Engineer: The target is an AraC effector-binding domain-containing protein.

Target sequence: MQQPTPETNGYEPRIVSVQPSTTAVIRGTVEQADLPTFFDRSFGALVPAITGQGANITGPAFGLYHGGFGDPVDLEVGFPVDRHIDPEGDVVPSTLPAGRVARLTHAGAFDGLPASWDRLCTWADEQGLTPARSMWEVYVTEPSPDMNPDDLRVELNLPVQG

Starting minibinder: SNWREWGLQYGIMYLAERILPEYDVDELSDPYEVMREFLSEYLEERGIEVPEKRFEQLVRQLLRRARSLKRRRRRR

Predicted starting complex, target first:
């Protein structure tokens, strides 16, 4: 298990070894313009479905993007869970990528998130690593209109080979 | 509710990056009102309701992003 390092928030890309995970997700191919409603509906449905089956959420919500951030966006949103769940409506069992992952924690307002992704991707290239097509964000802080923008934390994860 | 806020940030990015580059913000006589109209139409078409104070904040955010973008005039 990789040792936790002092939090340097958004500026310290590193390689971590990620263990296999069990998740519950909703998948979508979503026009960028419709992401607000997709996020709202999906997370509203996920929690009751997970808890209604007796499973426990074991970490923050995430979004996994297949093929990057295009239009439409091909994504899964969901939670890690402590056991496999059965399909229920749009909620299905899934996993997150495992193995070597380039990781960076974004700290600051949402509009800096693209720059943080660019920094992580550039860093991985400088290390001679080959990124996968999929990438995911862990929403360490739950978004809120009342939140101080500087308190936003998003963990960025880019699976890599090399 | 709170997750709608996250999606709204992606919506602002969408408007600023995909829709608004067809406009030269520096040539508008009332840029704030233009942003307001676009955001209002965007939210209404999607059935998204936000408090008036939050709406004004989002308009200001949209205007800031529109002004900061270097690649404004993309053809479709």
């Amino acid at each position: 298990m990789q040792q936790p390092t002092p939090e340097t928030n958004g500026y310290e890309p590193r390689i971590v070894s990620v263990q296999p995970s069990t998740t519950a997700v909703i998948r979508g191919t979503v026009e960028q313009a419709d992401l607000p409603t997709f996020f709202d509906r999906s997370f509203g449905a996920l929690v009751p479905a997970i808890t209604g089956q007796g499973a426990n959420i074991t970490g923050p919500a995430f979004g996994l993007y297949h093929g990057g951030f295009g239009d439409p966006v091909d994504l899964e949103v969901g939670f890690p869970v402590d056991r496999h769940i059965d399909p229920e409506g749009d909620v299905v069992p899934s996993t997150l990528p495992a193995g070597r992952v380039a990781r960076l924690t974004h700290a600051g307002a949402f509009d800096g998130l693209p720059a943080s992704w660019d920094r992580l991707c550039t860093w991985a290239d400088e290390q001679g690593l080959t990124p996968a097509r999929s990438m995911w964000e862990v929403y360490v802080t739950e978004p809120s209109p009342d939140m101080n923008p500087d308190d936003l934390r998003v963990e960025l994860n880019l699976p890599v080979q090399g | 509710s709170n997750w709608r806020e996250w999606g709204l940030q992606y919506g602002i990015m969408y408007l600023a990056e995909r829709i608004l580059p067809e406009y030269d913000v520096d040539e508008l006589s009332d840029p704030y009102e233009v942003m307001r109209e676009f955001l209002s139409e965007y939210l209404e078409e999607r059935g998204i309701e936000v408090p008036e104070k939050r709406f004004e904040q989002l308009v200001r955010q949209l205007l800031r992003r529109a002004r900061s973008l270097k690649r404004r005039r993309r053809r479709r």

Analyst: All structures and binding effects discussed here are inferred by computation, not measured.

Engineer: What does alanine in place of Ile12, in the binder's first helix, do?

Analyst: It makes a poorer predicted binder. Ile12 has no steady contact with the target, yet the variant cannot be docked with confidence. The contacts don't explain the loss.

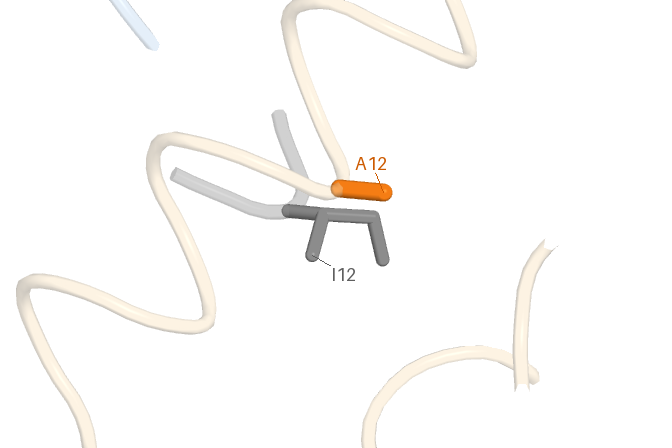
Alanine in place of Ile12, with the old side chain gray and the new one orange; target residues, blue in close-ups, are too distant to appear. Dashes in these pictures mark polar contacts in a single prediction; the description keeps to bonds found in a majority of the models.

Engineer: And proline in place of Tyr14, in the same helix?

Analyst: Computed binding goes down. Tyr14 rests against the target's Gln32 and Ala33, and with proline no reliable pose emerges. Proline removes the aromatic ring and lacks the backbone hydrogen a helix uses for bonding, either of which could matter.

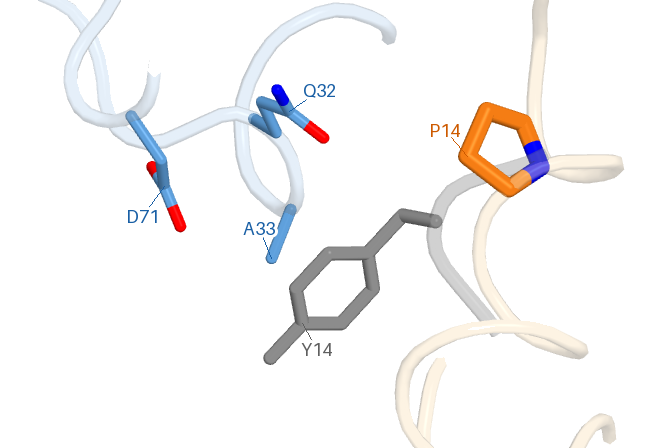
Proline in place of Tyr14, overlaid on the earlier pose near target Gln32, Ala33 and Asp71.

Engineer: What about tyrosine in place of Arg46, in the second helix?

Analyst: That is predicted to be deleterious. Arg46 hydrogen-bonds to the backbone of target Ala33 and forms a salt bridge with Asp34 beside it. Tyrosine cannot supply that charge, which may be why the variant's placement is uncertain.

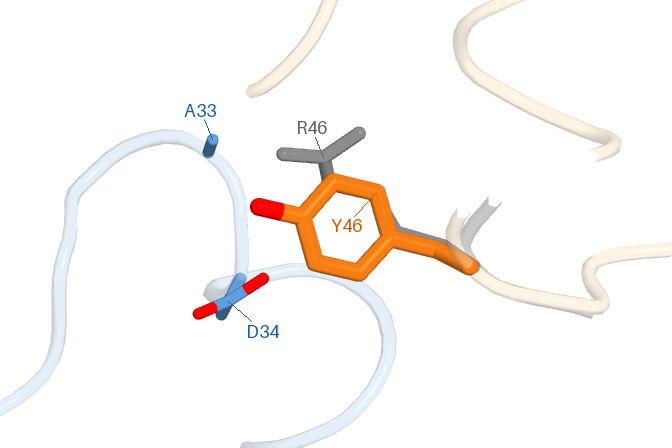
Tyrosine in place of Arg46, overlaid on the earlier pose beside target Ala33 and Asp34.

Engineer: How does glutamine in place of Glu5, in the first helix, fare?

Analyst: It is a large predicted gain, and this variant becomes the template for further mutations. Both side chains lie against target Pro145. Elsewhere, binder Gln61 gains a hydrogen bond to target Asp111, while binder Arg18 loses its packing against target Asp71. Removing a negative charge plausibly suits a site so rich in acidic residues.

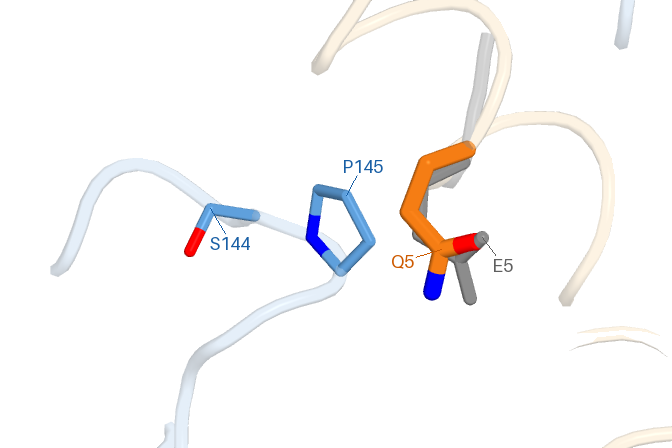
Glutamine in place of Glu5, with target Ser144 and Pro145.

Engineer: On that template, what comes of tryptophan in place of Tyr42, in the second helix?

Analyst: It is predicted to destabilize the complex greatly. Tyr42 touches target Ala33 and hydrogen-bonds to its backbone. Tryptophan is bulkier and lacks the hydroxyl, so it may fit badly; the variant has no dependable pose.

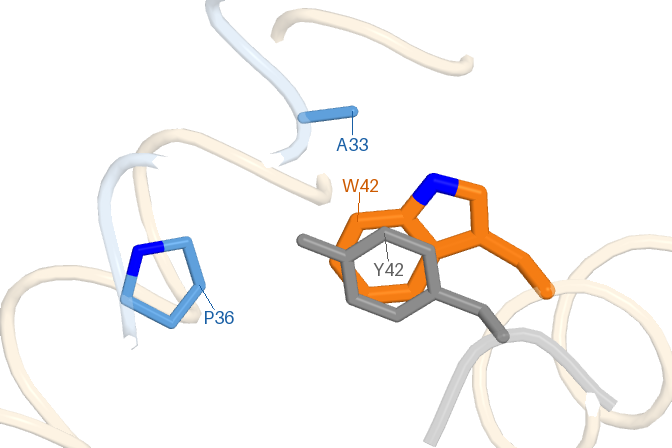
Tryptophan in place of Tyr42, near target Ala33 and Pro36.

Engineer: And asparagine in place of Gly7, in the first helix?

Analyst: Computed binding falls sharply. Gly7 just grazes the target's Leu35, Pro36 and Phe39, and the variant finds no convincing placement. There is probably little room for a polar side chain against this hydrophobic patch.

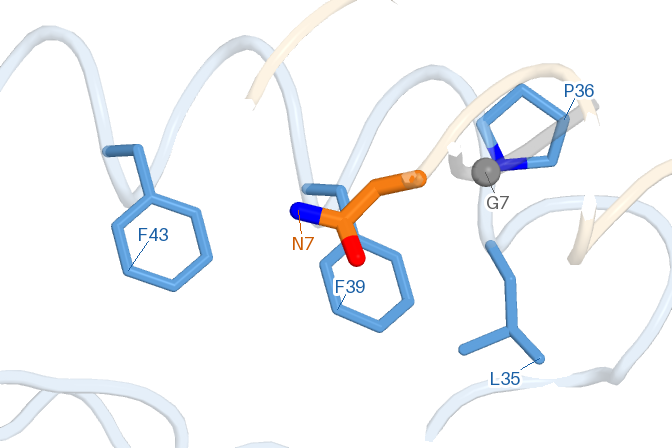
Asparagine in place of Gly7, overlaid on the earlier pose by target Leu35, Pro36, Phe39 and Phe43.

Engineer: Suppose the first helix takes tyrosine in place of Arg4, alanine in place of Leu8 and glutamate in place of Arg18?

Analyst: That is a far poorer predicted binder, with an unresolved pose. In the template, Arg4 and Arg18 form salt bridges with target Asp40 and Asp71, and Leu8 covers target Pro36. The mutations remove both positive charges and shrink a hydrophobic side chain, but their effects cannot be separated.

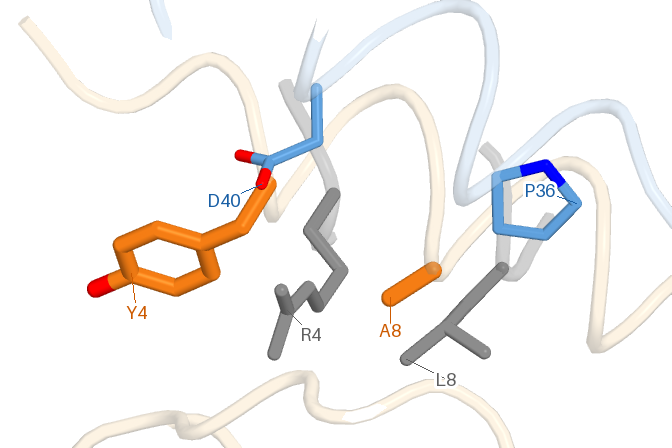
Tyrosine in place of Arg4 and alanine in place of Leu8, with target Pro36 and Asp40.

Engineer: What does asparagine in place of Gln9, also in the first helix, do?

Analyst: It is predicted to stabilize the complex, and it joins the template. The shorter amide still meets target Phe110. Binder Arg4 gains contact with target Pro36, while binder Asn2, Gln5 and Trp6 lose their packing against target Ser144, Pro145 and Leu113, respectively. The helix may settle differently, though these contacts don't clearly explain the gain.

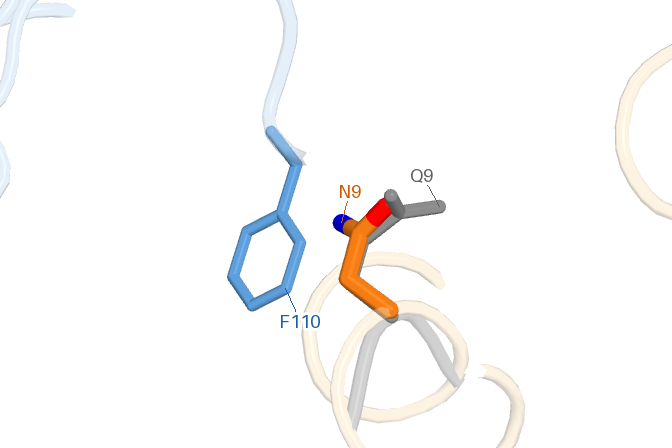
Asparagine in place of Gln9, beside target Phe110.

Engineer: How about glutamate in place of Gln5, lysine in place of Tyr10 and proline in place of Tyr14, all in that helix?

Analyst: Together they bring a large predicted loss. Tyr10 sits among the target's Leu35, Phe39, Phe69 and Phe110 and hydrogen-bonds to its Tyr65 and Glu137. Lysine keeps Phe69 and Phe110 and forms a salt bridge with Glu137. Pro14 touches target Gln32 and Phe69 but gives up Ala33, and position 5 only brushes target Pro145 either way. Glu5 and Pro14 each compare poorly as single changes, so lysine need not be responsible.

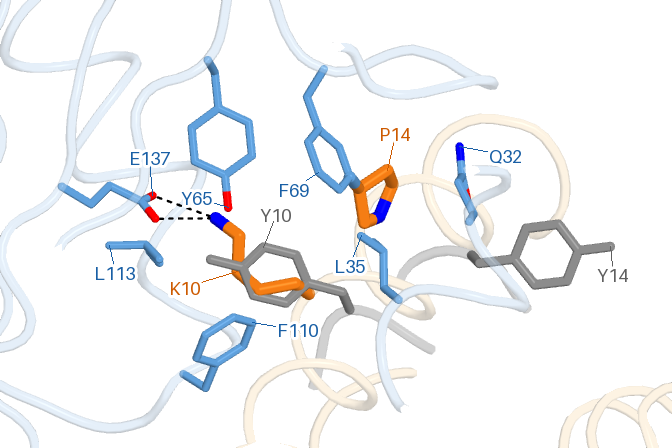
Lysine in place of Tyr10 and proline in place of Tyr14, with target residues including Gln32, Phe69, Phe110 and Glu137.

Engineer: And arginine in place of Gln5, phenylalanine in place of Tyr14 and, in the third helix, tyrosine in place of Arg65?

Analyst: Computed binding drops steeply, and the binder sits differently. Arg5 has no steady partner, Phe14 leaves target Gln32 and Ala33 to skim Phe110, and position 65 trades target Pro114 for Pro145 and Pro149. With the whole pose changed, no single mutation can be blamed.

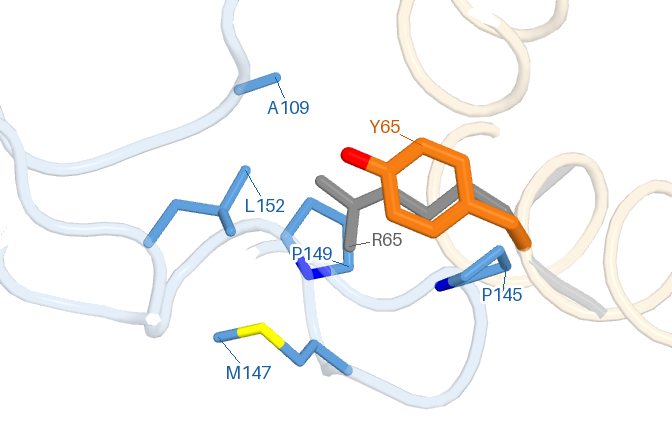
Tyrosine in place of Arg65, with the old binder overlaid on the new pose near target Pro145, Met147 and Pro149.

Engineer: What of glutamine in place of Arg18, arginine in place of Tyr42 and glutamine in place of Arg46?

Analyst: The set is predicted to be strongly deleterious, and it yields no trustworthy pose. The original arginines pair with target Asp71 and Asp34, while Tyr42 and Arg46 hydrogen-bond to the backbone of target Ala33. Disturbing these links together probably loosens this edge of the interface.

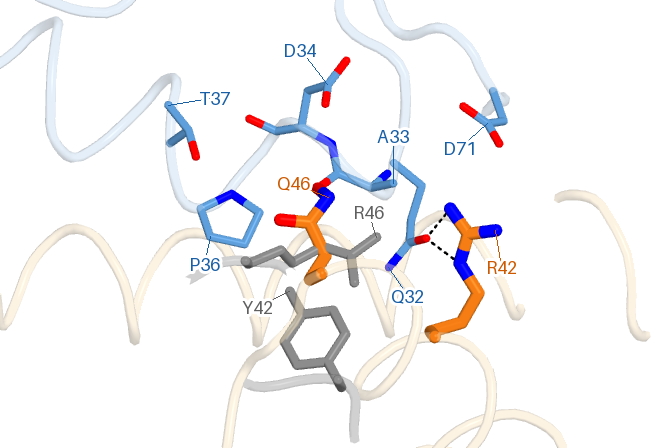
Glutamine in place of Arg46 and arginine in place of Tyr42, near target Ala33, Asp34 and Pro36.

Engineer: What if the first helix has isoleucine in place of Trp6, lysine in place of Tyr10 and leucine in place of Gly11?

Analyst: That is a better predicted binder, and all three mutations enter the template. Ile6 keeps the target's Phe39, Tyr139 and Pro143 but releases Phe110 and Leu152. Lys10 exchanges the ring's hydrophobic contacts and hydrogen bonds for packing against target Tyr65 and a salt bridge with Glu137. Leu11 reaches target Gln32 and Ala33, where glycine has no steady contact. The new charge pair and packing may outweigh the losses, which include binder Arg4's salt bridge to target Asp40, but the credit belongs to the set.

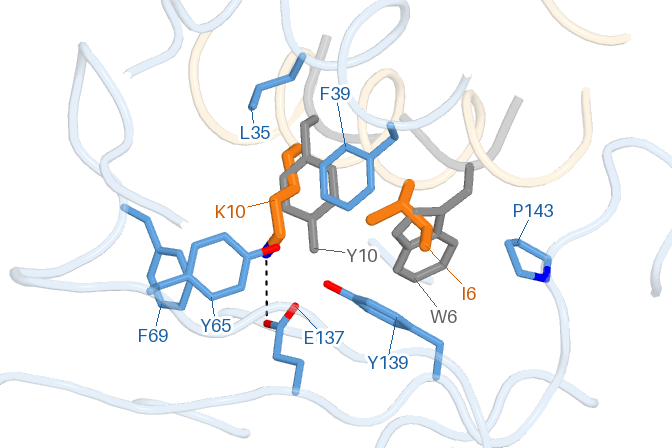
Lysine in place of Tyr10 and isoleucine in place of Trp6, with target Phe39, Tyr65, Glu137, Tyr139 and Pro143.

Engineer: How do isoleucine in place of Ser1, isoleucine in place of Leu11 and lysine in place of Arg46 fare?

Analyst: They are predicted to destabilize the complex. Ser1, at the binder's amino terminus, hydrogen-bonds to target Asp40 through both backbone and side chain, whereas Ile1 lies against target Glu142. Ile11 adds target Pro36 to leucine's contacts, and Lys46 rests on target Ala33, which Arg46 now hardly reaches. Losing the bonds to Asp40 is one possible cause.

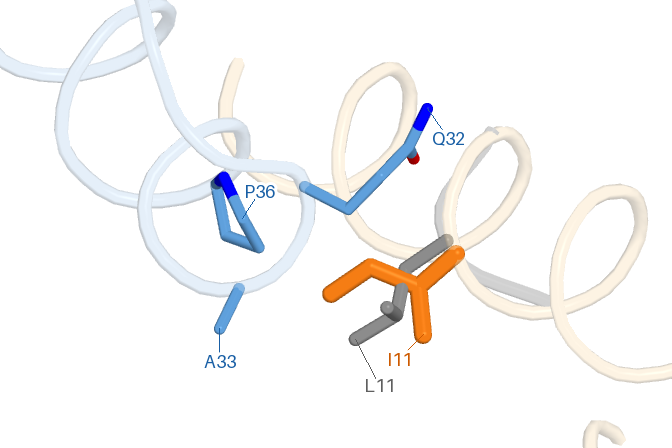
Isoleucine in place of Leu11, with target Gln32, Ala33 and Pro36.

Engineer: And tyrosine in place of Ser1, serine in place of Leu11 and valine in place of Tyr42?

Analyst: The predicted loss is large, and the binder cannot be placed reliably. Ser1's hydrogen bonds to target Asp40 are at stake again, and the smaller residues at 11 and 42 probably cover target Ala33 less well than leucine and tyrosine.

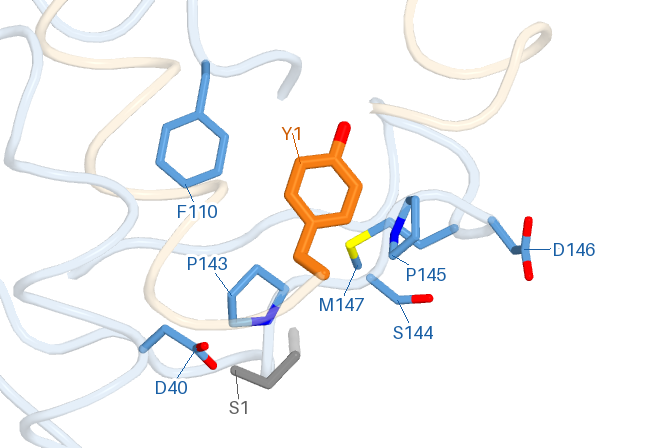
Tyrosine in place of Ser1, overlaid on the earlier pose, with target residues including Asp40, Pro143 and Pro145.

Engineer: What does alanine in place of Ile12 do on the current template?

Analyst: Here it is predicted to be neutral, and the template keeps Ile12. Neither residue steadily touches the target. Binder Met13 gains contact with target Asp111, while binder Gln5 and Gln57 lose theirs with target Pro145. Since this mutation is a predicted loss in the starting design, its effect seems to depend on the surrounding sequence.

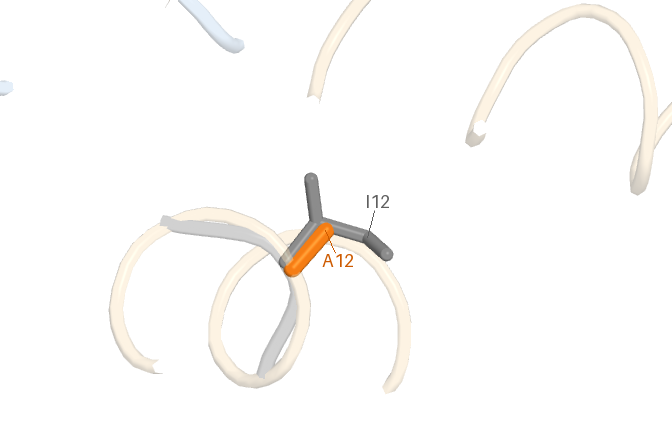
Alanine in place of Ile12, with no target residue near enough to show.

Engineer: What about histidine in place of Asn2 in the first helix, with lysine in place of Gln61 and methionine in place of Arg65 in the third?

Analyst: Computed binding goes down a long way. Asn2 lies along target Glu142, Pro143 and Ser144, while histidine shifts to Ser144 and Pro145. Lys61 retains target Asp111, and Met65 touches it as well as Pro114. Elsewhere, binder Gln5 and Gln57 let go of target Pro145, and binder Arg72 loses its salt bridge to target Asp118, so the harm may be partly indirect.

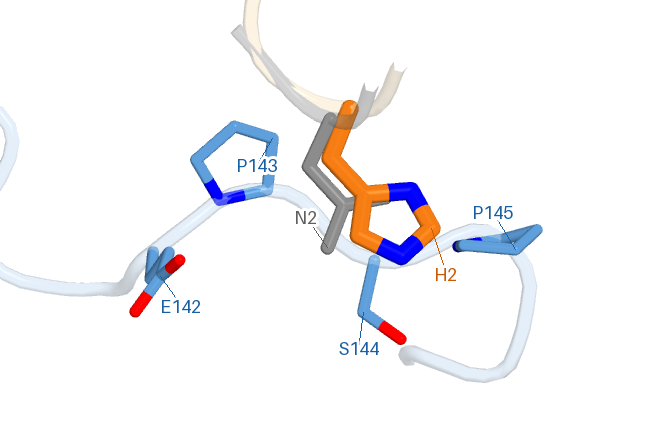
Histidine in place of Asn2, with target Glu142, Pro143, Ser144 and Pro145.

Engineer: And isoleucine in place of Arg4?

Analyst: It is a poorer predicted binder. Both residues contact target Pro36 and Asp40; binder Gln5 gains target Ser144, and binder Gln61 loses target Asp111. Even without a salt bridge in this template, a positive side chain probably suits the neighborhood of Asp40 better than a hydrophobic one.

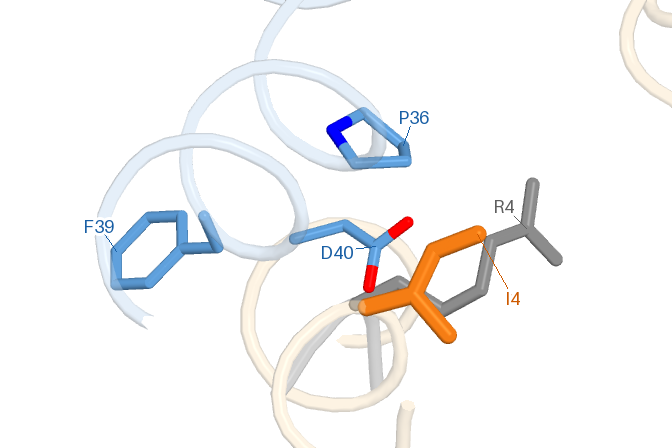
Isoleucine in place of Arg4, with target Pro36, Phe39 and Asp40.

Engineer: Which design comes out best overall?

Analyst: The template carrying Gln5, Ile6, Asn9, Lys10 and Leu11. It is a far better predicted binder than the start, with a confidently modelled interface.

Final sequence: SNWRQIGLNKLIMYLAERILPEYDVDELSDPYEVMREFLSEYLEERGIEVPEKRFEQLVRQLLRRARSLKRRRRRR

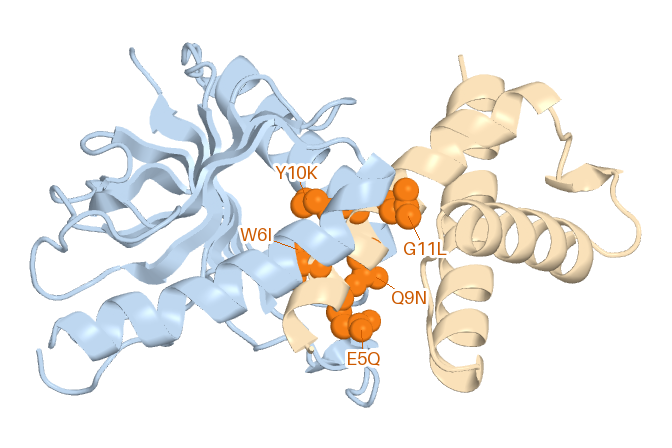
The whole final complex, with the target pale blue, the binder pale orange and the side chains that differ from the start as orange spheres.

Engineer: So what does this target want from a binder?

Analyst: The predictions favor a first helix that combines hydrophobic packing with well-placed polar groups. Binder Trp3 meets target Phe43 and Ala61, Ile6 meets target Phe39 and Tyr139, and Leu8 and Leu11 cover target Pro36 and Ala33. Binder Lys10 pairs with target Glu137, though its benefit appears only together with Ile6 and Leu11. Single mutations favor neutral glutamine at binder position 5, the shorter asparagine at 9, arginine at 4, tiny glycine at 7 and tyrosine at 14 and 42.

Around that core, the favored design answers the target's acids with hydrogen-bond donors and positive charges: binder Ser1, Tyr14, Arg64 and Arg72 engage target Asp40, Asp71, Asp111 and Asp118, respectively. In the binder, the predictions argue against a negative charge at 5, proline at 14, added bulk at 7 or 42, and stripping several polar links from the rim at once.